The target was Protein yippee-like 5 from Macaca fascicularis.

Target sequence: MGRIFLDHIGGTRLFSCANCDAILTNRSELISTRFTGATGRAFLFNKVVNLQYSEVQDRVMLTGRHMVRDVSCKNCNSKLGWIYEFATEDSQRYKEGRVILERALVRESEGFEEHVPSDNS

Starting antibody Fv, numbered sequentially along each chain: VH: EVQLVQSGAEVKKPGASVKVSCKASGYTFTGYFMHWVRQAPGQGLEWIGGINPKYDYKFYRRKFQGRVTMTADTSTSTVYMELSSLRSEDTAVYYCARLSGGGGLALDYWGQGTLVTVSS VL: DVQVTQSPSSLSASVGDRVTITCRSSQSNDFLSDEYDLSWYLHKPGKAPQLLIYEASKRASGVPDRFSGSGSGTDFTLTISSLQPEDFATYYCQQEFSNEYTFGQGTKVEIK

Modelled complex:
Amino acid sequence: MGRIFLDHIGGTRLFSCANCDAILTNRSELISTRFTGATGRAFLFNKVVNLQYSEVQDRVMLTGRHMVRDVSCKNCNSKLGWIYEFATEDSQRYKEGRVILERALVRESEGFEEHVPSDNS
Amino acid sequence: EVQLVQSGAEVKKPGASVKVSCKASGYTFTGYFMHWVRQAPGQGLEWIGGINPKYDYKFYRRKFQGRVTMTADTSTSTVYMELSSLRSEDTAVYYCARLSGGGGLALDYWGQGTLVTVSS
Amino acid sequence: DVQVTQSPSSLSASVGDRVTITCRSSQSNDFLSDEYDLSWYLHKPGKAPQLLIYEASKRASGVPDRFSGSGSGTDFTLTISSLQPEDFATYYCQQEFSNEYTFGQGTKVEIK
């Protein structure tokens, strides 16, 4: 295997892969916590980096039929959640292109207090 | 109609084990987590743990870790909870309860309860 | 360790009274400022608990509109606007933190 180049998303409140600490997203990308995955609570994010994707799957959920791909960590191949490709119900289409990460499979870094320099240099 | 039907009352001696069953009907069994909650006499509700029957994913309250085992049989739509090394303070009514879908994380349907009595 | 405390532990009330029960947790699970997983249950002796409120303020199916939930952060309230004879019961709040489900100690509502 060759080396893997990891993308950087920025931000100060980060979510990383629980297995290998690869950075995945940040709190400003969090859209909703009102989801449930295989391990319990799951989070819907607008933008997530450093993922690899399965083939498209047809999945029947409590909210209707969806087309999804499983997502895993690009660095360590650990399972993380899924991405919504298509939702059949109009009320569910806001999810399309957005990623679910399962809370138990990610680690939040409560990291540094951001220091914001004065613009008045 | 969602129904959760539990096995009957049990009387056990200290040090024994008990296995309570919860048979689900009226919904897609593998689409929902199942939880176990107990109530000892004169006490409030106490959460024990939960299981995802589809993935056999389990999680237990820390105080029960090592004494509780939850299993699911998808062919019979039944969840089991086994509690070992029983003590008198394990005397309680044990409930199975379904976790709501859609991420609300609420226990929306409950079994009728199973009384487990631990006495000499 | 998250603690969830209800107040009061018991109360006496008459039919028609407005009843308010509070639930306070030792920490907040608020990744988003308007998303709270606080549930309220009704429990009568000899019966299974019944879900009343989920997501802090949403009524479960079949629950009368005299029941309402409110609150945010660490402080939540169940209100019964006009107590009925069938409402004399013990009420529990419940929250989830990191796959741990914690109930309050309960509030017994008794007839005066």
């Amino acid at each position: 295997m060759g080396r893997i180049f990891l993308d950087h998303i920025g931000g100060t409140r980060l979510f990383s892969c629980a297995n290998c600490d690869a950075i995945l997203t940040n709190r400003s990308e969090l859209i909703s916590t009102r989801f449930t995955g295989a391990t319990g609570r799951a989070f819907l994010f607008n933008k997530v980096v450093n993922l690899q994707y399965s083939e498209v799957q047809d999945r029947v959920m409590l909210t209707g039929r969806h087309m999804v791909r499983d997502v895993s960590c690009k660095n360590c191949n650990s399972k993380l959640g899924w991405i919504y490709e298509f939702a059949t119900e109009d009320s569910q289409r806001y999810k399309e292109g957005r990623v679910i990460l399962e809370r138990a499979l990610v680690r939040e870094s409560e990291g540094f207090e951001e220091h914001v320099p004065s613009d008045n240099s | 109609e969602v129904q959760l039907v539990q096995s009957g009352a049990e009387v056990k001696k200290p040090g024994a084990s008990v296995k309570v069953s919860c048979k689900a009907s009226g919904y897609t069994f593998t689409g929902y987590f199942m939880h176990w909650v107990r109530q000892a006499p004169g006490q409030g509700l106490e959460w024990i743990g939960g299981i995802n029957p589809k993935y056999d994913y389990k999680f237990y309250r820390r105080k029960f870790q090592g004494r509780v085992t939850m299993t699911a049989d998808t062919s019979t739509s039944t969840v089991y909870m086994e509690l070992s090394s029983l003590r008198s303070e394990d005397t309680a009514v044990y409930y199975c309860a379904r976790l709501s879908g859609g991420g609300g994380l609420a226990l929306d349907y409950w079994g009728q309860g199973t009384l487990v009595t631990v006495s000499s | 360790d998250v603690q969830v405390t209800q107040s009061p532990s018991s109360l006496s009330a008459s039919v028609g009274d407005r009843v308010t029960i509070t639930c306070r947790s030792s920490q907040s699970n608020d990744f988003l400022s308007d998303e709270y997983d606080l549930s309220w249950y009704l429990h009568k002796p000899g019966k299974a608990p019944q879900l009343l409120i989920y997501e802090a303020s949403k009524r479960a199916s079949g629950v009368p509109d005299r029941f309402s939930g409110s609150g945010s952060g660490t402080d939540f309230t169940l209100t019964i606007s006009s107590l009925q004879p069938e409402d004399f019961a013990t009420y529990y709040c419940q929250q989830e933190f990191s796959n741990e489900y914690t109930f309050g100690q309960g509030t017994k509502v008794e007839i005066k």

Every structure and outcome below reflects a computed prediction of the interface, and none was measured in a laboratory.

## Trial 1: heavy-chain 32 and 105

The heavy-chain replacements Y32→H in CDR-H1 and L105→F in CDR-H3 together improved predicted binding, and this variant became the incumbent, the design to beat. Histidine lay against target L62, as tyrosine had. The phenylalanine kept leucine's contact with target R41 and also reached R34, although heavy-chain G103 lost a backbone hydrogen bond to target T36. An aromatic face suits the flat, charged ends of arginines, which may have helped, but the paired change left the credit undivided.

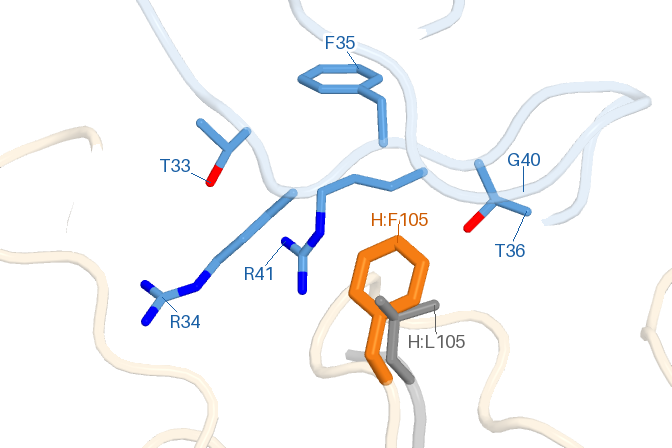
Heavy-chain L105→F, with the old side chain in gray, the new one in orange and target residues, including R34, F35, T36 and R41, in blue. Dashes in these pictures mark polar contacts in a single prediction; some don't hold up in repeat predictions, and the text doesn't count them.

## Trial 2: heavy-chain 52

Heavy-chain N52→W, in CDR-H2, was strongly disfavored by the calculation and was dropped. The asparagine had formed a hydrogen bond to the backbone of target A38, whereas the tryptophan variant could not be placed reliably. A site that suited a small amide so near the target's main chain probably had no room for an indole.

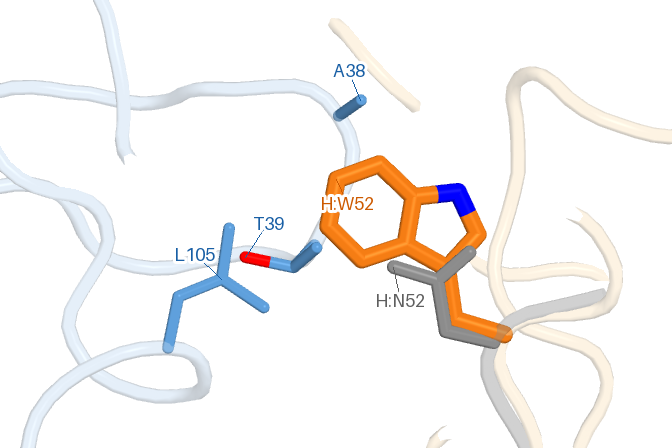
Heavy-chain N52→W near target A38 and T39, with the old binder laid onto the new pose.

## Trial 3: heavy-chain 32, light-chain 35

Combining heavy-chain H32→Y with light-chain E35→L in CDR-L1 reduced predicted binding, so the incumbent stayed. Either ring at heavy-chain 32 touched target L62. The glutamate had hydrogen-bonded to target S32 and T33, while leucine merely rested against T33, R41 and F43, and neighboring CDR-L1 contacts shifted. Depriving those target hydroxyls of a polar partner was a plausible cost, though the tyrosine may have contributed.

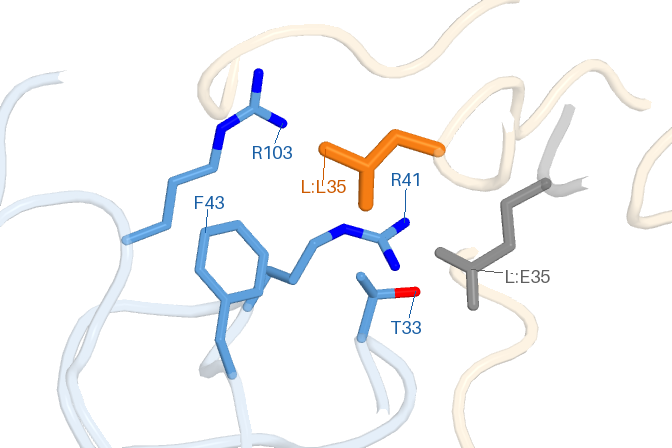
Light-chain E35→L near target T33, R41 and F43, with the old binder laid onto the new pose.

## Trial 4: light-chain 37

Light-chain D37→E, in CDR-L1, was predicted to be neutral and was not kept. Aspartate had formed salt bridges with target R34 and R41; the longer acid held only R41. Light-chain E96 also lost its bridge to target R103, while CDR-H3 gained contacts with target T36 and G40. These gains and losses may have offset one another.

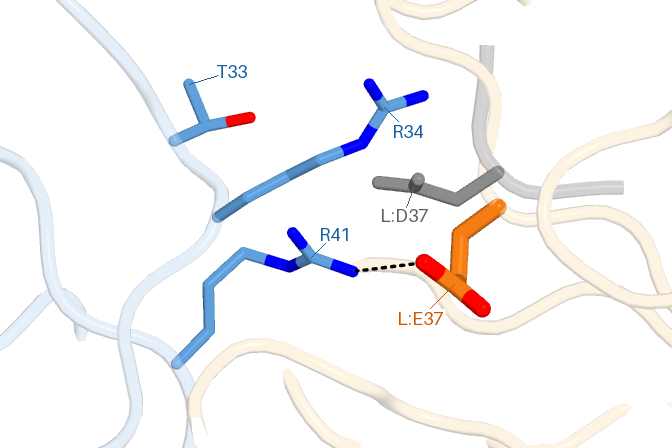
Light-chain D37→E beside target T33, R34 and R41.

## Trial 5: heavy-chain 33 and 55

The heavy-chain pair F33→W in CDR-H1 and Y55→R in CDR-H2 was computed to be unfavorable and was set aside. Tryptophan stayed against target T39 and G40 and added a hydrogen bond to the G37 backbone, but gave up phenylalanine's contact with T36. Arginine, like tyrosine, touched target A38, yet it brought a positive charge near target K79. Either the altered ring fit or charge repulsion could have outweighed the new bond.

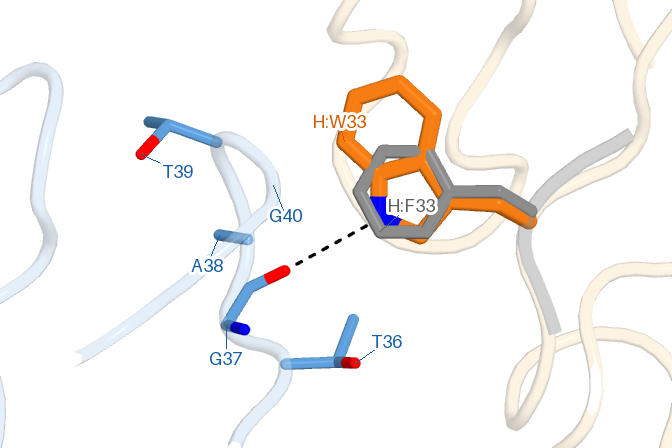
Heavy-chain F33→W beside the target loop from T36 to G40.

## Trial 6: light-chain 36

Predicted binding was essentially unchanged by light-chain Y36→N in CDR-L1, and the incumbent stood. The tyrosine had hydrogen-bonded to target R34 through its backbone, whereas asparagine only grazed that residue. Neither the ring nor that bond appeared to contribute much.

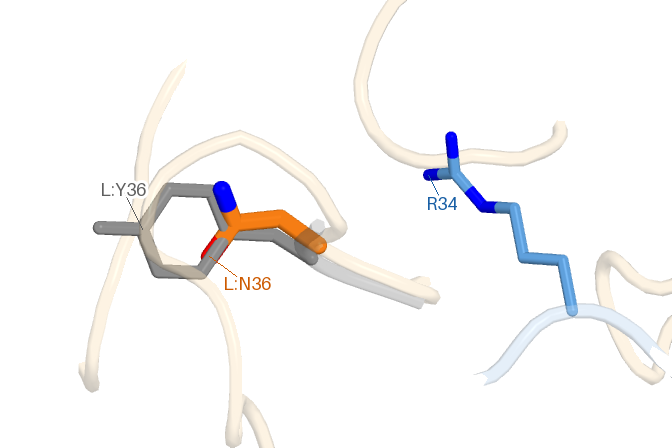
Light-chain Y36→N beside target R34.

## Trial 7: heavy-chain 31

Heavy-chain G31→L, in CDR-H1, was predicted to be slightly beneficial and entered the incumbent. Glycine had scarcely reached target L62, but leucine settled against it, with no other contact changing. Bringing aliphatic side chains together shields both from water, a likely source of the small gain.

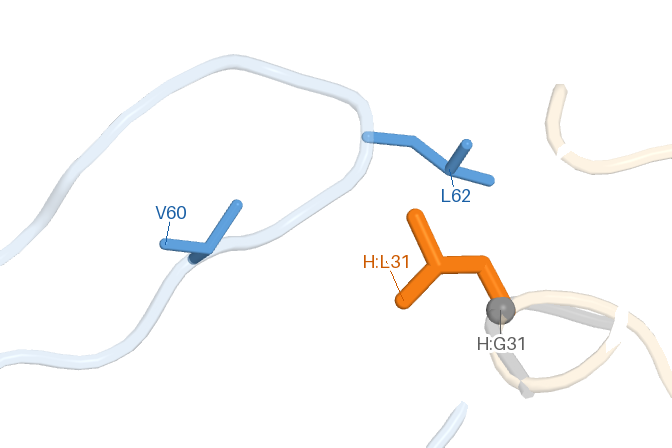
Heavy-chain G31→L beside target V60 and L62.

## Trial 8: light-chain 37 and 98

Light-chain D37→E, now joined by S98→E in CDR-L3, left predicted binding about the same, and neither was retained. This time light-chain E37 preserved the salt bridges to both target R34 and R41. Light-chain E98 formed a bridge to target R103, which serine had only brushed, but light-chain E96 lost its own. The arginine seemed to have exchanged partners without any net benefit.

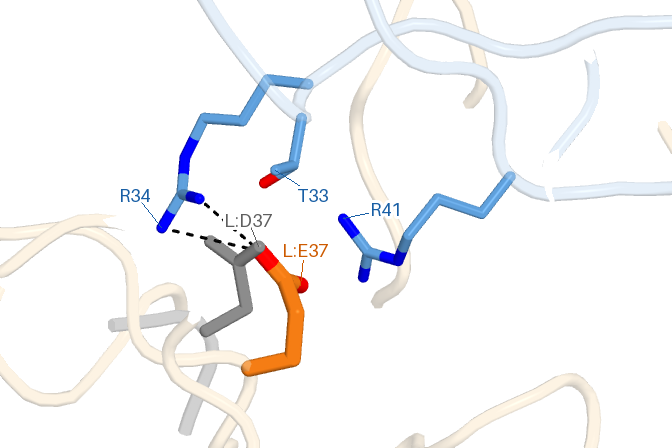
Light-chain D37→E with target T33, R34 and R41.

## Trial 9: heavy-chain 57, light-chain 35

Heavy-chain Y57→L in CDR-H2 and light-chain E35→L were together predicted to be severely deleterious, and both were discarded. In the incumbent, the tyrosine lay against target T39 and the glutamate hydrogen-bonded to target S32 and T33. The variant had no dependable modelled arrangement from which to read new contacts. Weakening the heavy-chain and light-chain holds on the same target loop at once may explain the size of the loss.

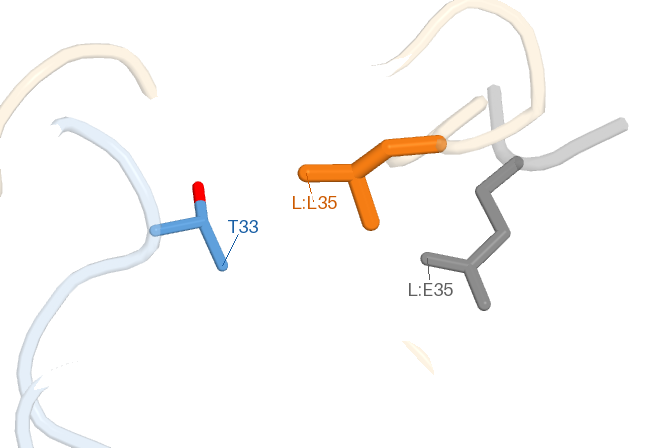
Light-chain E35→L near target T33, with the old binder laid onto the new pose.

## Trial 10: heavy-chain 103, light-chain 32

The calculation was indifferent to heavy-chain G103→S in CDR-H3 combined with light-chain L32→P in CDR-L1, so the incumbent remained. Serine made fuller contact with target R34 than glycine had. Proline kept leucine's contact with target L30 but not with S32. Among other shifts, light-chain F31 left target L30 and heavy-chain K54 came near the similarly charged target R59. Both loops appeared to tolerate some loss of backbone freedom.

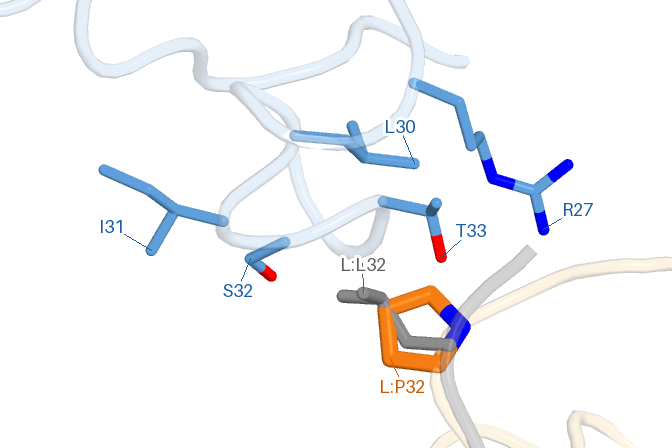
Light-chain L32→P beside target R27, L30 and S32.

## Trial 11: light-chain 35 and 99

Light-chain E35→H with N99→Q in CDR-L3 was predicted to be harmful and was not carried forward. Histidine hydrogen-bonded to target T33 and R41 but lacked glutamate's bonds to S32 and the T33 backbone. The asparagine had bonded to target R103 and the T39 backbone; glutamine, one methylene longer, only skimmed that surface. Light-chain D37 also lost its bridge to target R34. Hydrogen bonds depend closely on distance and angle, so polarity alone was probably insufficient at one or both positions.

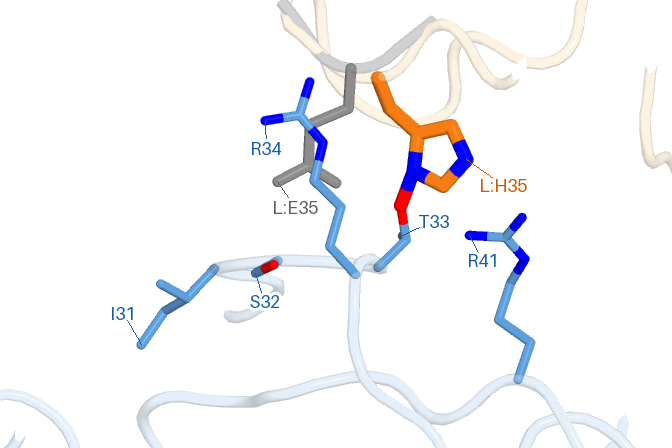
Light-chain E35→H beside target S32, T33, R34 and R41.

## Trial 12: heavy-chain 104, light-chain 33

Heavy-chain G104→I in CDR-H3 and light-chain S33→L in CDR-L1 slightly improved predicted binding, and both joined the incumbent. Neither original residue had a lasting contact with the target. Leucine now lay against target L30 and S32, while isoleucine only just reached target T36. Nearby, heavy-chain G103 regained its backbone bond to target T36, and heavy-chain F105 extended over T36 and G40. The gain could have come from the added nonpolar contact, a better-seated CDR-H3, or both.

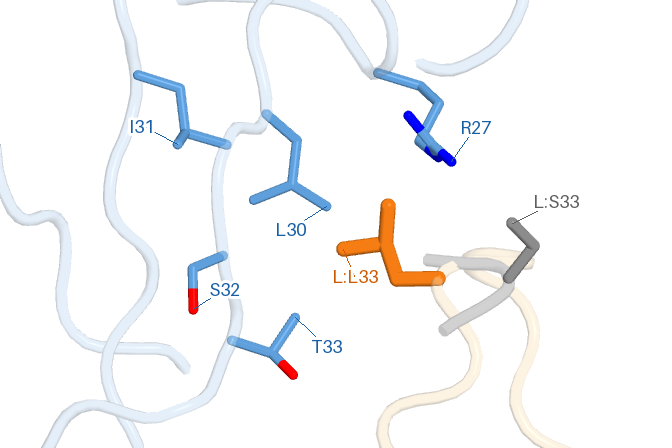
Light-chain S33→L beside target L30, I31 and S32.

## Trial 13: heavy-chain 105

On its own, heavy-chain F105→V reduced predicted binding, and phenylalanine was retained. The ring had spanned target F35, T36, G40 and R41, of which valine reached only R41. New contacts elsewhere, including a salt bridge from light-chain E35 to target R34, did not make up the difference. This single replacement suggested that the site needed more surface than a short, branched side chain could supply.

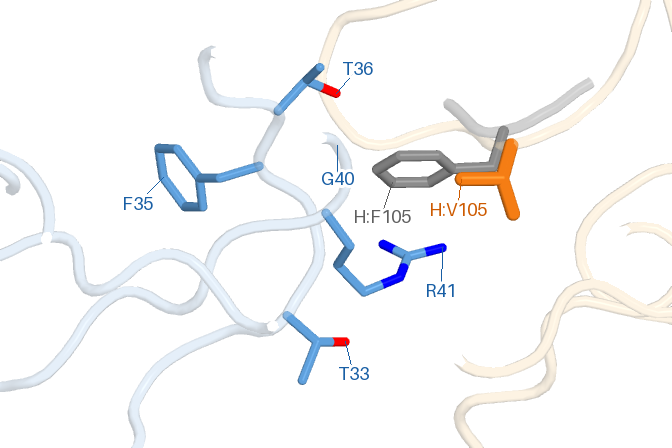
Heavy-chain F105→V among target F35, T36, G40 and R41.

## Trial 14: heavy-chain 105, light-chain 33

Pairing heavy-chain F105→V with light-chain S33 in place of leucine (L33→S) was computed to be slightly unfavorable, leaving the incumbent in place. Valine kept only a marginal contact with target R41, and serine lost leucine's contacts with target L30 and S32. The penalty was nevertheless milder than for valine alone. The contacts did not explain this, and it cautioned against crediting light-chain L33 with the gain in trial 12.

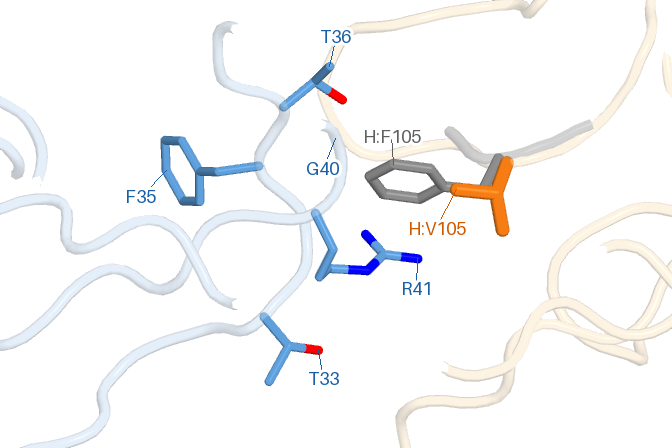
Heavy-chain F105→V with target T33, F35, T36, G40 and R41.

## Trial 15: heavy-chain 105, light-chain 35

The calculation disfavored heavy-chain F105→G together with light-chain E35→D, and neither was kept. Glycine reduced the ring's broad footprint to a faint touch on target R41. Aspartate preserved the charge and a hydrogen bond to target T33, but lost the bonds to S32 and the T33 backbone. Both residues seemed too short for their sites, although their shares of the loss could not be separated.

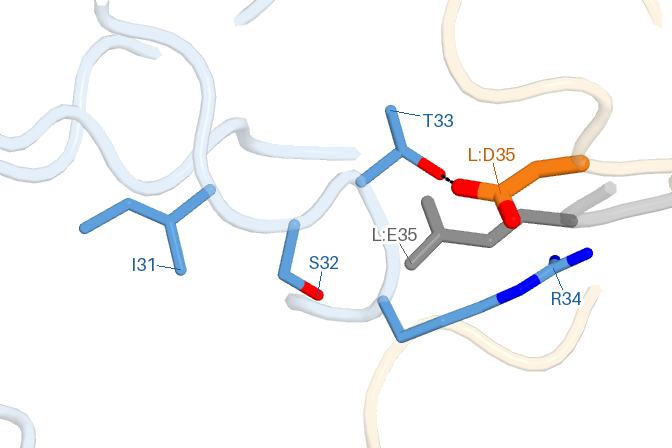
Light-chain E35→D beside target S32, T33 and R34.

## Trial 16: heavy-chain 32, light-chain 33

Predicted binding was reduced by heavy-chain H32→Y with light-chain L33→S, so the incumbent held. Neither new residue engaged the target consistently: target L62 lost its contacts with heavy-chain positions 31 and 32, and target L30 and S32 lost the leucine. The bridge from light-chain D37 to target R34 also disappeared. Alongside trials 1 and 3, this was consistent with a preference for histidine at heavy-chain 32, though that position never changed alone.

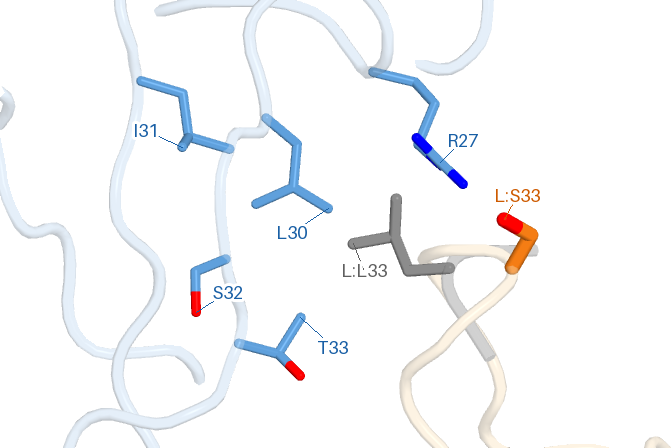
Light-chain L33→S beside target L30, I31 and S32.

## Trial 17: heavy-chain 33

Heavy-chain F33→T was predicted to be deleterious and was rejected. Phenylalanine had covered target T36, T39 and G40, whereas threonine made no persistent contact. Heavy-chain F105 also lost touch with target T36 and G40. Small residues leave a loop's backbone accessible to a flat ring, and the heavy-chain phenylalanines may have supported each other against this one.

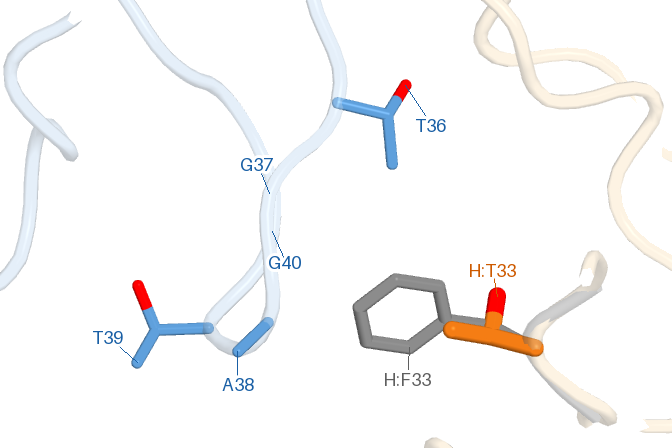
Heavy-chain F33→T beside the target loop from T36 to G40.

## Trial 18: light-chain 31

Light-chain F31→E, in CDR-L1, was predicted to be harmless but did not displace the incumbent. The ring's contacts with target L30, F43 and E108 vanished, while the residue's backbone hydrogen bond to target R27 survived. Light-chain L32 and L33 picked up target R27 and I31, respectively, and light-chain D37 lost its bridge to target R34. Either the neighbors compensated or the ring had contributed less than its contacts implied.

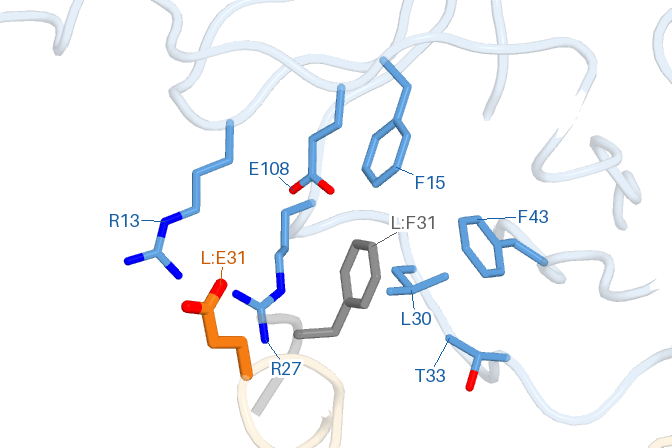
Light-chain F31→E among target R27, L30, F43 and E108.

## The final design and the target's preferences

The best design was the incumbent from trial 12, carrying heavy-chain G31→L, Y32→H, G104→I and L105→F with light-chain S33→L. Its predicted binding was greatly improved over the start, and its interface was modelled with confidence.

Final sequence: VH: EVQLVQSGAEVKKPGASVKVSCKASGYTFTLHFMHWVRQAPGQGLEWIGGINPKYDYKFYRRKFQGRVTMTADTSTSTVYMELSSLRSEDTAVYYCARLSGGGIFALDYWGQGTLVTVSS VL: DVQVTQSPSSLSASVGDRVTITCRSSQSNDFLLDEYDLSWYLHKPGKAPQLLIYEASKRASGVPDRFSGSGSGTDFTLTISSLQPEDFATYYCQQEFSNEYTFGQGTKVEIK

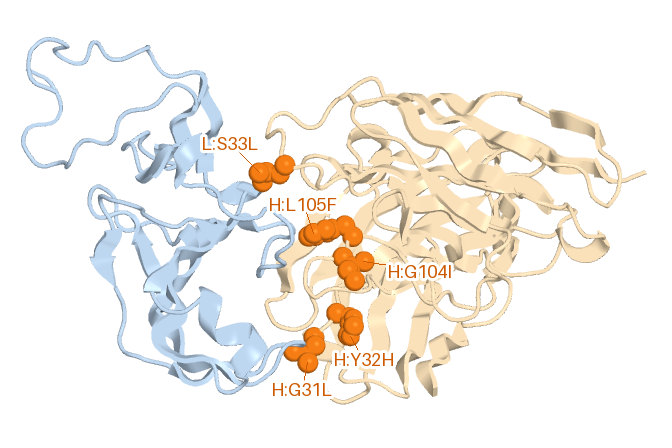
The whole final complex, with the target in pale blue, the binder in pale orange and side chains that differ from the start as orange spheres.

The predictions favored a binder that gripped the target loop from S32 to R41 with both chains. The clearest evidence supported phenylalanine at heavy-chain 33 and 105, lying against target T36 and G40, and a compact hydrogen-bonding residue, asparagine, at heavy-chain 52. Glutamate appeared best at light-chain 35, where it reached target S32 and T33: every variant lacking it was disfavored, although each carried a second replacement.

Around this core, the favored design placed heavy-chain L31 and H32 against target L62, heavy-chain Y55 and Y57 against target A38 and T39, and light-chain N99 at the T39 backbone. Heavy-chain I104 and light-chain L33 added a small predicted benefit as a pair. The light-chain acids D37, E55 and E96 complemented target R34, R41 and R103, though individual salt bridges could be lost without evident cost. Light-chain 31, 32, 36, 37 and 98 and heavy-chain 103 tolerated the replacements tried.

The calculations argued against great bulk at heavy-chain 52 and small side chains at heavy-chain 33 or 105. On the weaker evidence of paired replacements, they also discouraged leucine, histidine or aspartate at light-chain 35, glutamine at light-chain 99, and, in the heavy chain, tyrosine at 32, tryptophan at 33, leucine at 57 or a positive charge at 55.